# Shaping a nanobody against an anti-sigma factor antagonist

The target is an anti-sigma factor antagonist from Actinokineospora: MNNEPVTATVERGEGRVVVRVSGEVDMATAPVLAEALDRAFTGGDPARVVVDLTGVSFFASSGLALLAQTSARARDTDTDVVVVVAPGGPTERAITVTSMDRSIRVVHDLAGATSDSA

The starting binder is a 124-residue nanobody: QVQLQESGGGLVQAGGSLRLSCAASGRTFSLFTMGWFRQAPGKEREFVAAVILAVGITYYADSVKGRFTISRDNAKNTVFLQMNSLKPEDTAVYYCAGDRFFLRRLQSGKSAYWGKGTQVTVSS

Backbone model:
């Protein structure tokens, strides 16, 4: 188990929220992601939440569980949730192996996730 | 749909302990944040503790930190509140609550699912 620091930032604007994550997401660091996702919904339900995981070097089941809970929340509130992953990276592999991409929209490009092209 | 059932309340002397249980129905129990609230007579319902079930991250109100422990048994769809070093001011109806939201929504007393409550009375 790698103890690399994880960071998560929340940026708001124009009816959307971008949560940017870097580092390793595992049981020890999952609280950082949970708090960032919680902040994304603070002050109401935004029209779109973008979870940018392209900077994530390791993504364990705890990260997947938090994404699953976020997706379930979004279905209840008309919030569009989009996850951005590096193509072929550890986060995309984790999402594909668990079939989570059947319930969460996954893209490879932050520009596409924050524009109307999606 | 989720239904919540509390148990374990009762009368206890100050300094004593009680363990509350909240049994939940539903296959997606592990996708919830579950918590406990309490309401004393004449007071607003207040947050006590919560756990994000999938990852086990816990949160506590300052008034109970160090005395109360929230825990889970996902195989039994059950959440527990171990209450130690009980004080008369802990006397209240304790409610189990759950939602797919994370902590901030639950802490504000907004939840999709609530139990009926269980009475805890701490005598001096």
């Amino acid at each position: 188990m790698n103890n690399e620091p994880v960071t998560a930032t929340v940026e708001r604007g124009e009816g959307r929220v971008v949560v940017r994550v870097s580092g390793e997401v595992d049981m020890a660091t999952a609280p950082v992601l949970a708090e960032a996702l919680d902040r994304a919904f603070t002050g109401g339900d935004p029209a779109r939440v973008v979870v940018d995981l392209t900077g994530v070097s390791f993504f364990a089941s705890s990260g997947l569980a938090l994404l699953a809970q976020t997706s379930a929340r979004a279905r209840d509130t008309d919030t569009d949730v989009v996850v951005v992953v590096a193509p072929g990276g550890p986060t995309e592999r984790a999402i594909t192996v668990t079939s989570m991409d059947r319930s969460i929209r996954v893209v490879h490009d932050l520009a596409g996730a924050t524009s109307d092209s999606a | 749909q989720v239904q919540l059932q509390e148990s374990g309340g009762g009368l206890v002397q100050a300094g004593g302990s009680l363990r509350l249980s909240c049994a939940a129905s539903g296959r997606t129990f592990s996708l919830f944040t579950m918590g406990w609230f309490r309401q004393a007579p004449g007071k607003e319902r207040e947050f006590v503790a919560a756990v994000i079930l999938a990852v086990g991250i816990t949160y506590y109100a300052d008034s109970v930190k160090g005395r109360f422990t929230i825990s889970r048994d996902n195989a039994k769809n059950t959440v527990f509140l171990q209450m130690n070093s009980l004080k008369p001011e802990d006397t209240a109806v304790y409610y189990c609550a759950g939602d797919r939201f994370f902590l901030r929504r639950l802490q504000s007393g907004k939840s999709a699912y609530w139990g009926k409550g269980t009475q805890v009375t701490v005598s001096s």

Every structure and binding outcome here is a computed prediction, with nothing measured in the lab. Numbering runs sequentially along each chain, without an antibody scheme.

The site is largely helical. From the nanobody's first binding loop, CDR1, Leu31 and Thr33 meet target Ala68 and Gln69. From CDR2, Val55 lies against target Ser62 and Leu66, and Ile57 against target Ala30 and Pro31. CDR3 supplies Arg100 through Arg105, setting Phe102 among target Leu37, Asp38, Leu66 and Gln69.

All mutations are in the nanobody. Each mutant is built on, and compared with, the best design so far.

## Mutant 1

The Asp99Tyr, Leu103Gly mutant is predicted to be a weaker binder than the starting design. In CDR3, Asp99 only grazes target Gln69, while Leu103 makes a backbone hydrogen bond to target Asp38. Glycine could keep that bond but may loosen the loop. With no reliable pose for the mutant, that remains a guess.

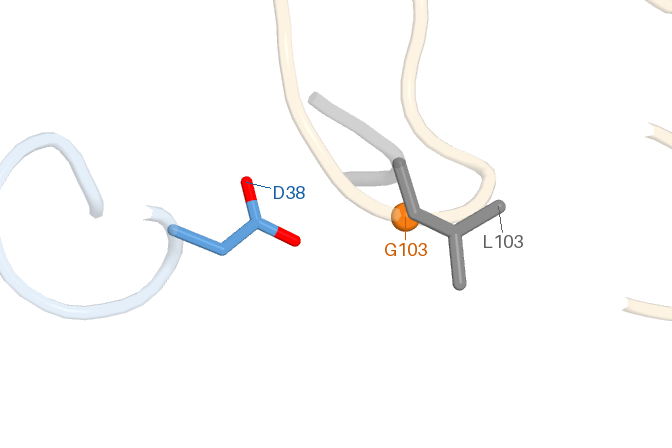
Leu103Gly overlaid on the earlier pose near target Asp38, with the old side chain gray, the new residue orange and the target blue. These views use one predicted model apiece and draw its polar contacts as dashes; only those that persist from model to model count as bonds in the text.

## Mutant 2

In this binder, Phe32Leu, Ile57Gln and Arg100Pro sharply reduce predicted binding. Arg100 makes a backbone hydrogen bond to target Gln69, which proline could disrupt, and glutamine brings a polar group to nonpolar target Ala30 and Pro31. The new contacts are uncertain.

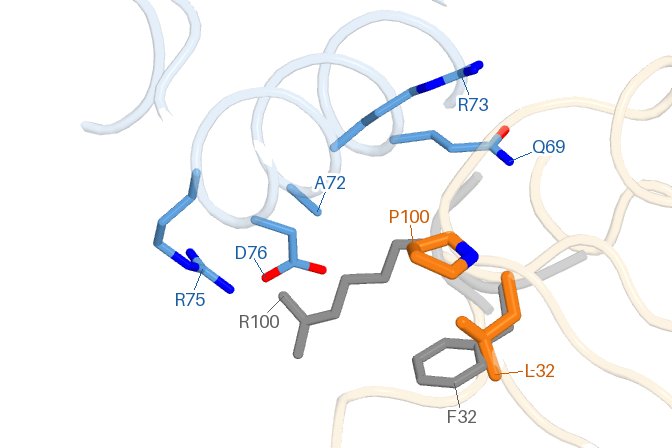
Arg100Pro and Phe32Leu with target Gln69, Ala72 and Arg75.

## Mutant 3

Phe32Tyr, Thr33Ile and Arg105Leu are expected to leave the nanobody much less able to bind. Removing Arg105 should ease repulsion from target Arg73, but isoleucine lacks the hydroxyl that lets Thr33 hydrogen-bond to target Gln69. No dependable structure emerges to confirm this trade.

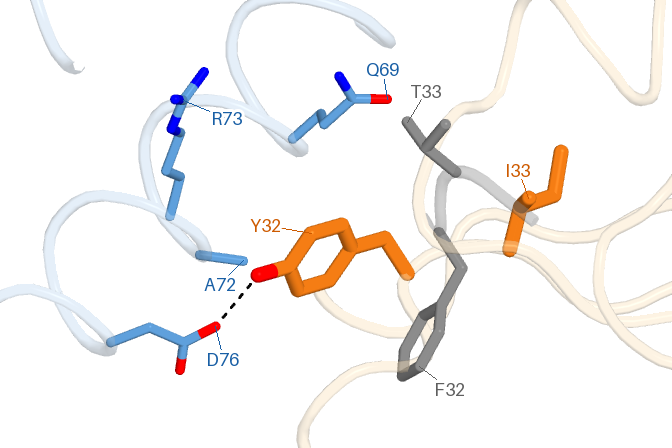
Phe32Tyr and Thr33Ile with target Gln69, Ala72 and Arg73.

## Mutant 4

Arg100Glu, Phe101Leu and Arg105Ala greatly weaken modelled binding. The two arginines sit near target Arg75 and Arg73, and Phe101 rests against the latter. Relieving like charges apparently cannot offset what else changes in CDR3, though the mutant's placement is unresolved.

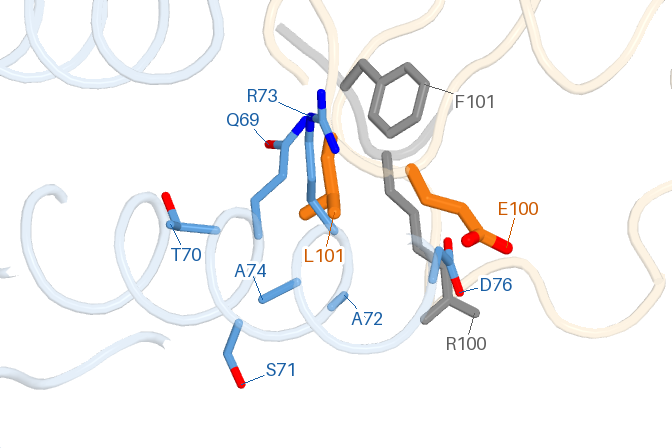
Arg100Glu and Phe101Leu overlaid on the earlier pose, with target Gln69, Ala72, Arg73 and Asp76.

## Mutant 5

The predicted effect of Val55Pro and Phe102Arg on affinity is strongly detrimental. Both original residues touch target Leu66. The mutant has no trustworthy pose, but a charged arginine probably suits target Leu37 and Leu66 poorly, and proline may distort CDR2.

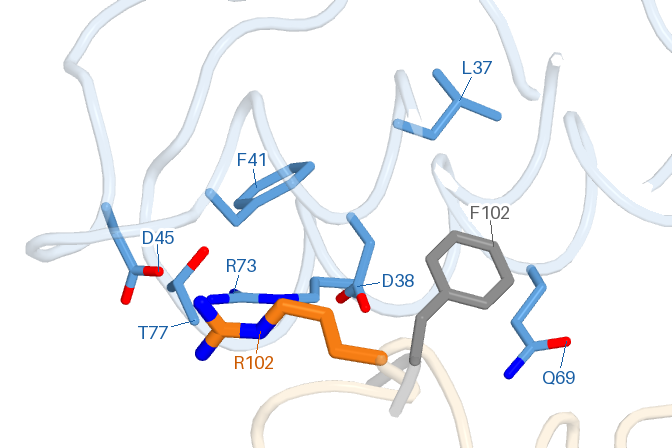
Phe102Arg overlaid on the earlier pose, with target Leu37, Asp38 and Gln69.

## Mutant 6

With Leu31Asp, Arg100Ser and Phe102Tyr, the computed interaction is badly undermined. The original residues lean on target Ala68, Ala72 and Leu37, respectively. Shorter or more polar replacements may cover these nonpolar spots less well, although where they settle is unclear.

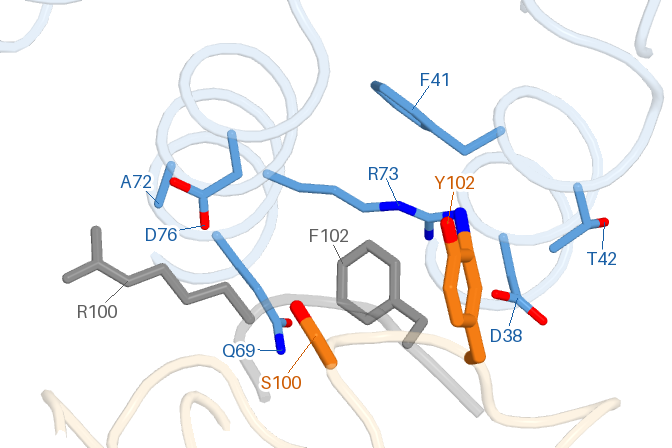
Phe102Tyr and Arg100Ser with target Asp38, Gln69 and Ala72.

## Mutant 7

Against the best design so far, still the original, the Leu31Asn, Phe32Asn, Phe102Pro mutant is predicted to be far weaker. It finds no convincing pose. Losing the leucine on target Ala68 and the ring on target Leu37 and Leu66 plausibly strips away hydrophobic packing.

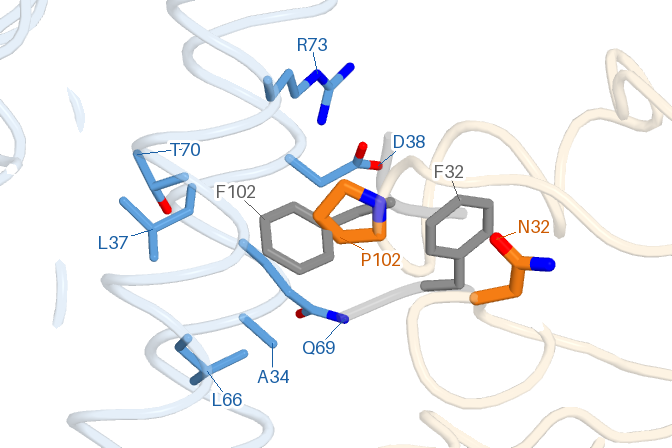
Phe102Pro and Phe32Asn with target Leu37, Asp38, Leu66 and Gln69.

## Mutant 8

In this binder, Ala54Val, Phe101Gly and Ser108Leu greatly boost predicted binding. In CDR2, the larger Val54 presses on target Ala65, which alanine only brushes. Gly101 exchanges the ring's contact with target Arg73 for a backbone hydrogen bond to target Gln69, perhaps because glycine lets CDR3 settle closer. Leu108, also in CDR3, makes no lasting contact.

Elsewhere, Ile52 reaches target Leu66 and Phe102 reaches target Ala34, while Val55 leaves target Leu66 and Leu31 loses its backbone bond to target Gln69. This comparison cannot divide the credit, and all three mutations carry forward.

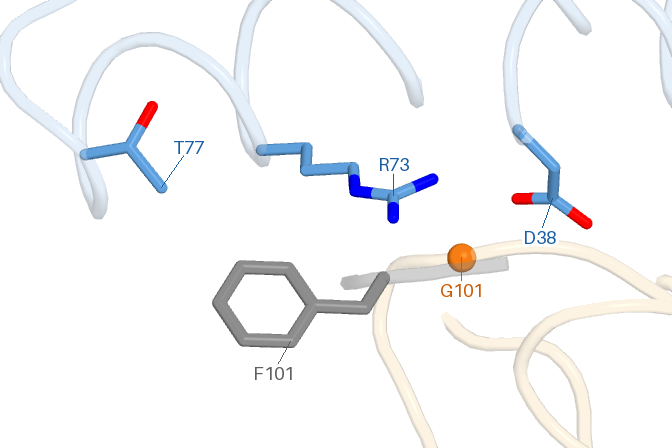
Phe101Gly with target Asp38, Arg73 and Thr77.

## Mutant 9

Thr33Glu and Gly101Arg are expected to leave the nanobody far less able to bind. Both replaced residues hydrogen-bond to target Gln69. Long, charged side chains may crowd that spot, and arginine could repel target Arg73, but the new arrangement is too uncertain to tell.

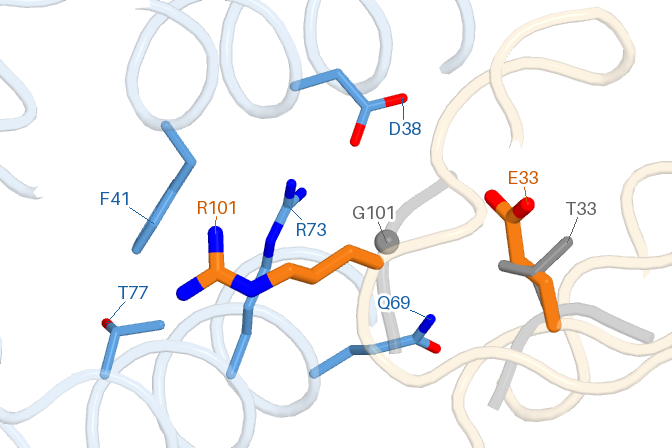
Gly101Arg and Thr33Glu overlaid on the earlier pose, with target Asp38, Gln69 and Arg73.

## Mutant 10

Gly101Phe, Leu103Ile and Ser111Pro, all in CDR3, greatly weaken modelled binding. The restored ring lies on target Arg73 again, at the cost of the backbone bond to target Gln69, a plausible cause of the drop. Ile103 gains a backbone bond to target Asp38, and Pro111 has no steady contact. Ile52 and Arg104 lose their packing against target Leu66 and Arg39, respectively.

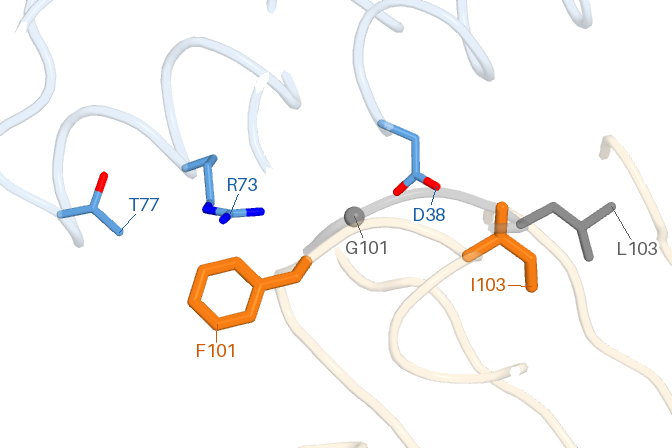
Gly101Phe and Leu103Ile with target Asp38, Arg73 and Thr77.

## Mutant 11

The expected effect of Asp99Gln and Phe102Lys on affinity is severely detrimental. Asp99 hardly meets the target, whereas Phe102 spans target Ala34, Leu37, Asp38, Leu66 and Gln69. Swapping that broad ring for a flexible, charged chain is the likelier cause, though no reliable pose supports this.

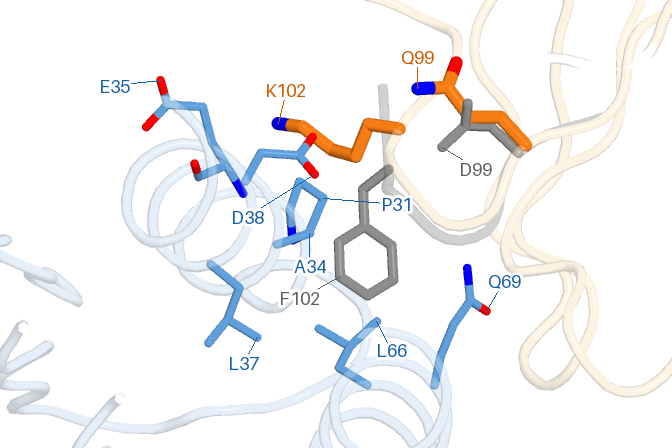
Phe102Lys and Asp99Gln overlaid on the earlier pose, with target Ala34, Leu37, Asp38 and Leu66.

## Mutant 12

With Val55Ala and Arg104Pro, the predicted interaction is heavily undermined. Position 55 trades target Met27 and Ser62 for target Leu66 and a backbone bond to Gln69. Arg104 has a salt bridge to target Glu35, a backbone bond to target Asp38 and packing on Asp38 and Arg39, whereas proline merely rests on Glu35. Binder Leu31 and Ile52 lose packing too, suggesting a wider shift.

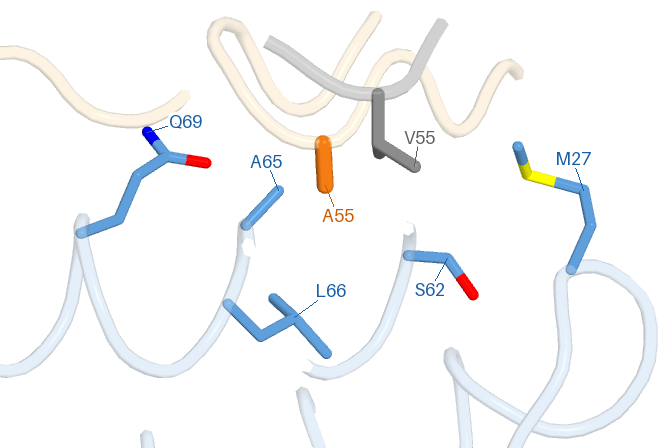
Val55Ala with target Met27, Ser62, Leu66 and Gln69.

## Mutant 13

Against the best design so far, the Leu103Ile, Ser111Pro mutant is predicted to be the stronger binder. Leu103 now only skims target Asp38, while Ile103 makes a backbone bond to it, perhaps because its branched side chain steadies the loop. Position 111 still has no steady contact, and Ile52 and Arg104 lose the same packing as in mutant 10.

Both mutations carry forward. Mutant 10 differs from this design only by Gly101Phe, which pins its large drop on that mutation.

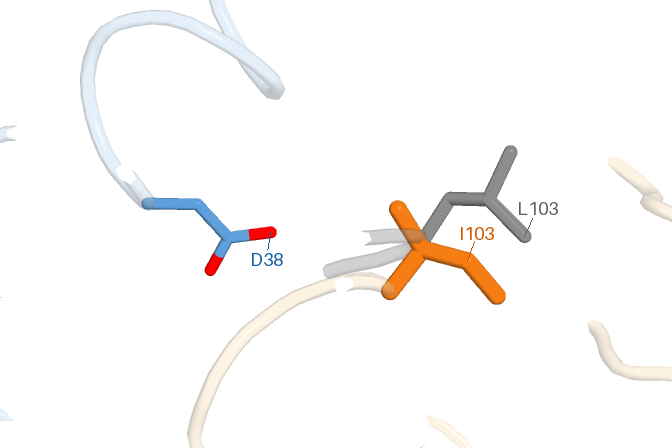
Leu103Ile with target Asp38.

## Mutant 14

In this binder, Val55Pro, Gly56Ser and Arg100Ser sharply reduce computed binding. Arg100 now lies along target Ala72 and Arg73 and forms a salt bridge with target Asp76, which serine cannot replace. The other two mutations may reshape CDR2 near target Met27, but the mutant cannot be placed reliably.

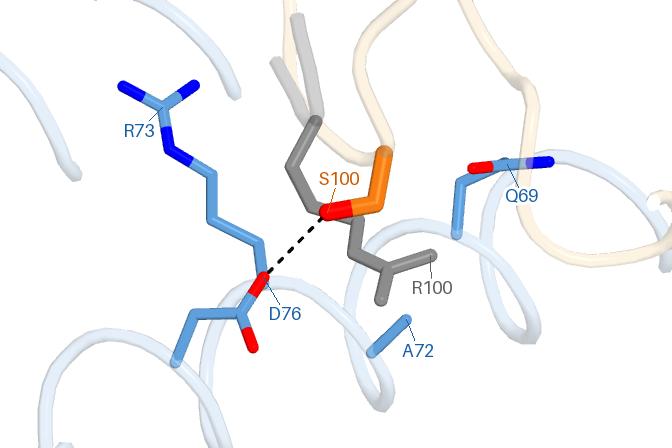
Arg100Ser with target Gln69, Ala72, Arg73 and Asp76.

## Mutant 15

Val55Ile, Phe102Tyr and Arg104Leu are expected to leave the nanobody much less able to bind. Tyr102 keeps the ring's contacts and adds hydrogen bonds to target Thr70 and the backbone of target Leu66. However, Leu104 loses arginine's hydrogen bond to target Thr42, Ile55 lacks valine's contact with target Met27, and packing changes at binder Leu31, Ile57 and Arg100. The contacts single out no cause, but extra hydrogen bonds evidently guarantee nothing.

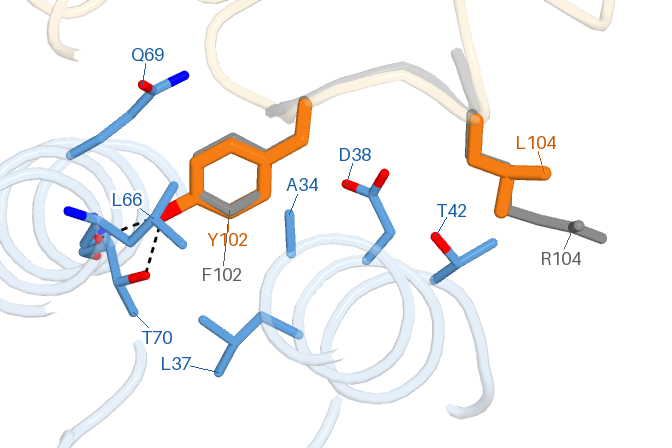
Phe102Tyr and Arg104Leu with target Asp38, Thr42, Leu66 and Thr70.

## Mutant 16

Phe32Val and Gly101Ile greatly weaken predicted binding. Position 32 still just grazes target Gln69. Ile101 gains packing on target Asp38 and Arg73 but gives up the backbone bond to target Gln69, and binder Leu31 and Thr33 also lose their hold on that glutamine. Bulk at 101 may displace the loops, outweighing new contacts from binder Val55 and Tyr59.

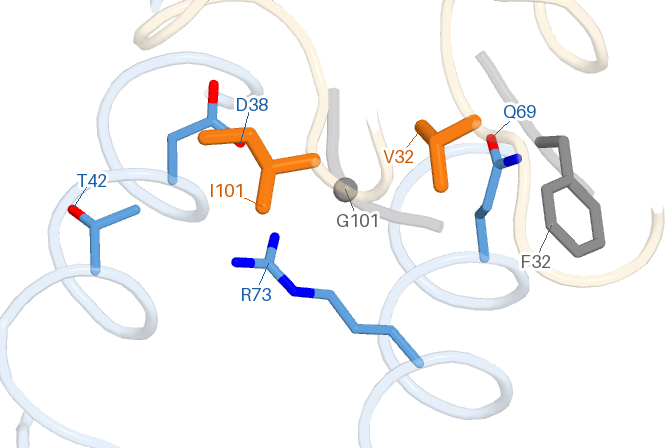
Gly101Ile and Phe32Val with target Asp38, Gln69 and Arg73.

## Mutant 17

The modelled effect of Leu31Thr, Val55Ser and Arg100Asn on affinity is strongly detrimental. Small polar side chains probably sacrifice packing in all three loops, on target Ala68, Leu66 and Ala72, along with the salt bridge to target Asp76. The mutant's own contacts remain undetermined.

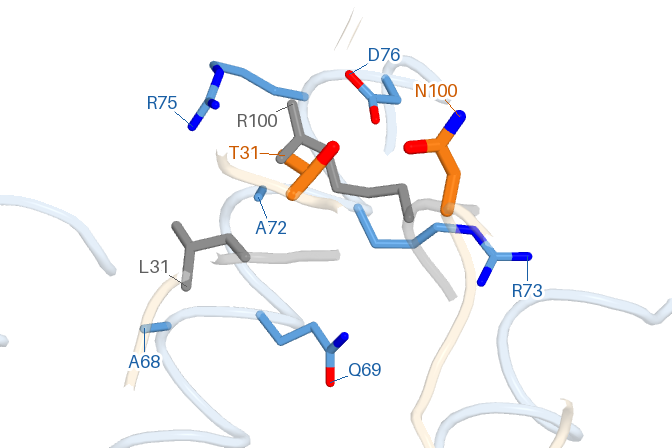
Arg100Asn and Leu31Thr with target Ala68, Gln69, Ala72 and Asp76.

## What this target wants

The best design overall is mutant 13, predicted to bind far better than the start and with a confidently modelled interface. It carries Ala54Val, Phe101Gly, Leu103Ile, Ser108Leu and Ser111Pro.

Its sequence is: QVQLQESGGGLVQAGGSLRLSCAASGRTFSLFTMGWFRQAPGKEREFVAAVILVVGITYYADSVKGRFTISRDNAKNTVFLQMNSLKPEDTAVYYCAGDRGFIRRLQLGKPAYWGKGTQVTVSS

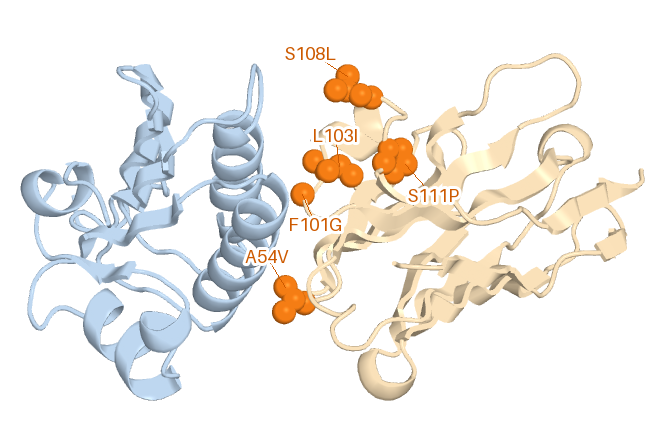
The final complex, with the target pale blue, the binder pale orange and side chains that differ from the start as orange spheres.

The predictions favor hydrogen bonds focused on two target residues. Gln69 takes them from binder Thr33 and, through backbone bonds, Arg100 and Gly101. Asp38 takes backbone bonds from binder Phe102, Ile103 and Arg104. Glycine over phenylalanine at 101 is the one preference isolated by a direct comparison, and the rest are inferred from grouped mutations.

Around those bonds, they favor hydrophobic side chains: Phe102 on target Leu37 and Leu66, Leu31 on target Ala68 and Ala72, Val54 on target Ala65, Val55 on target Met27 and Leu66, and Ile57 on target Ala30 and Pro31. Arginines at 100 and 104 supply the reach to target Asp76 and Thr42.

They disfavor designs with bulk at 101, charge or added polarity at 102, small polar residues at 31, or proline at contact positions 55, 100, 102 and 104.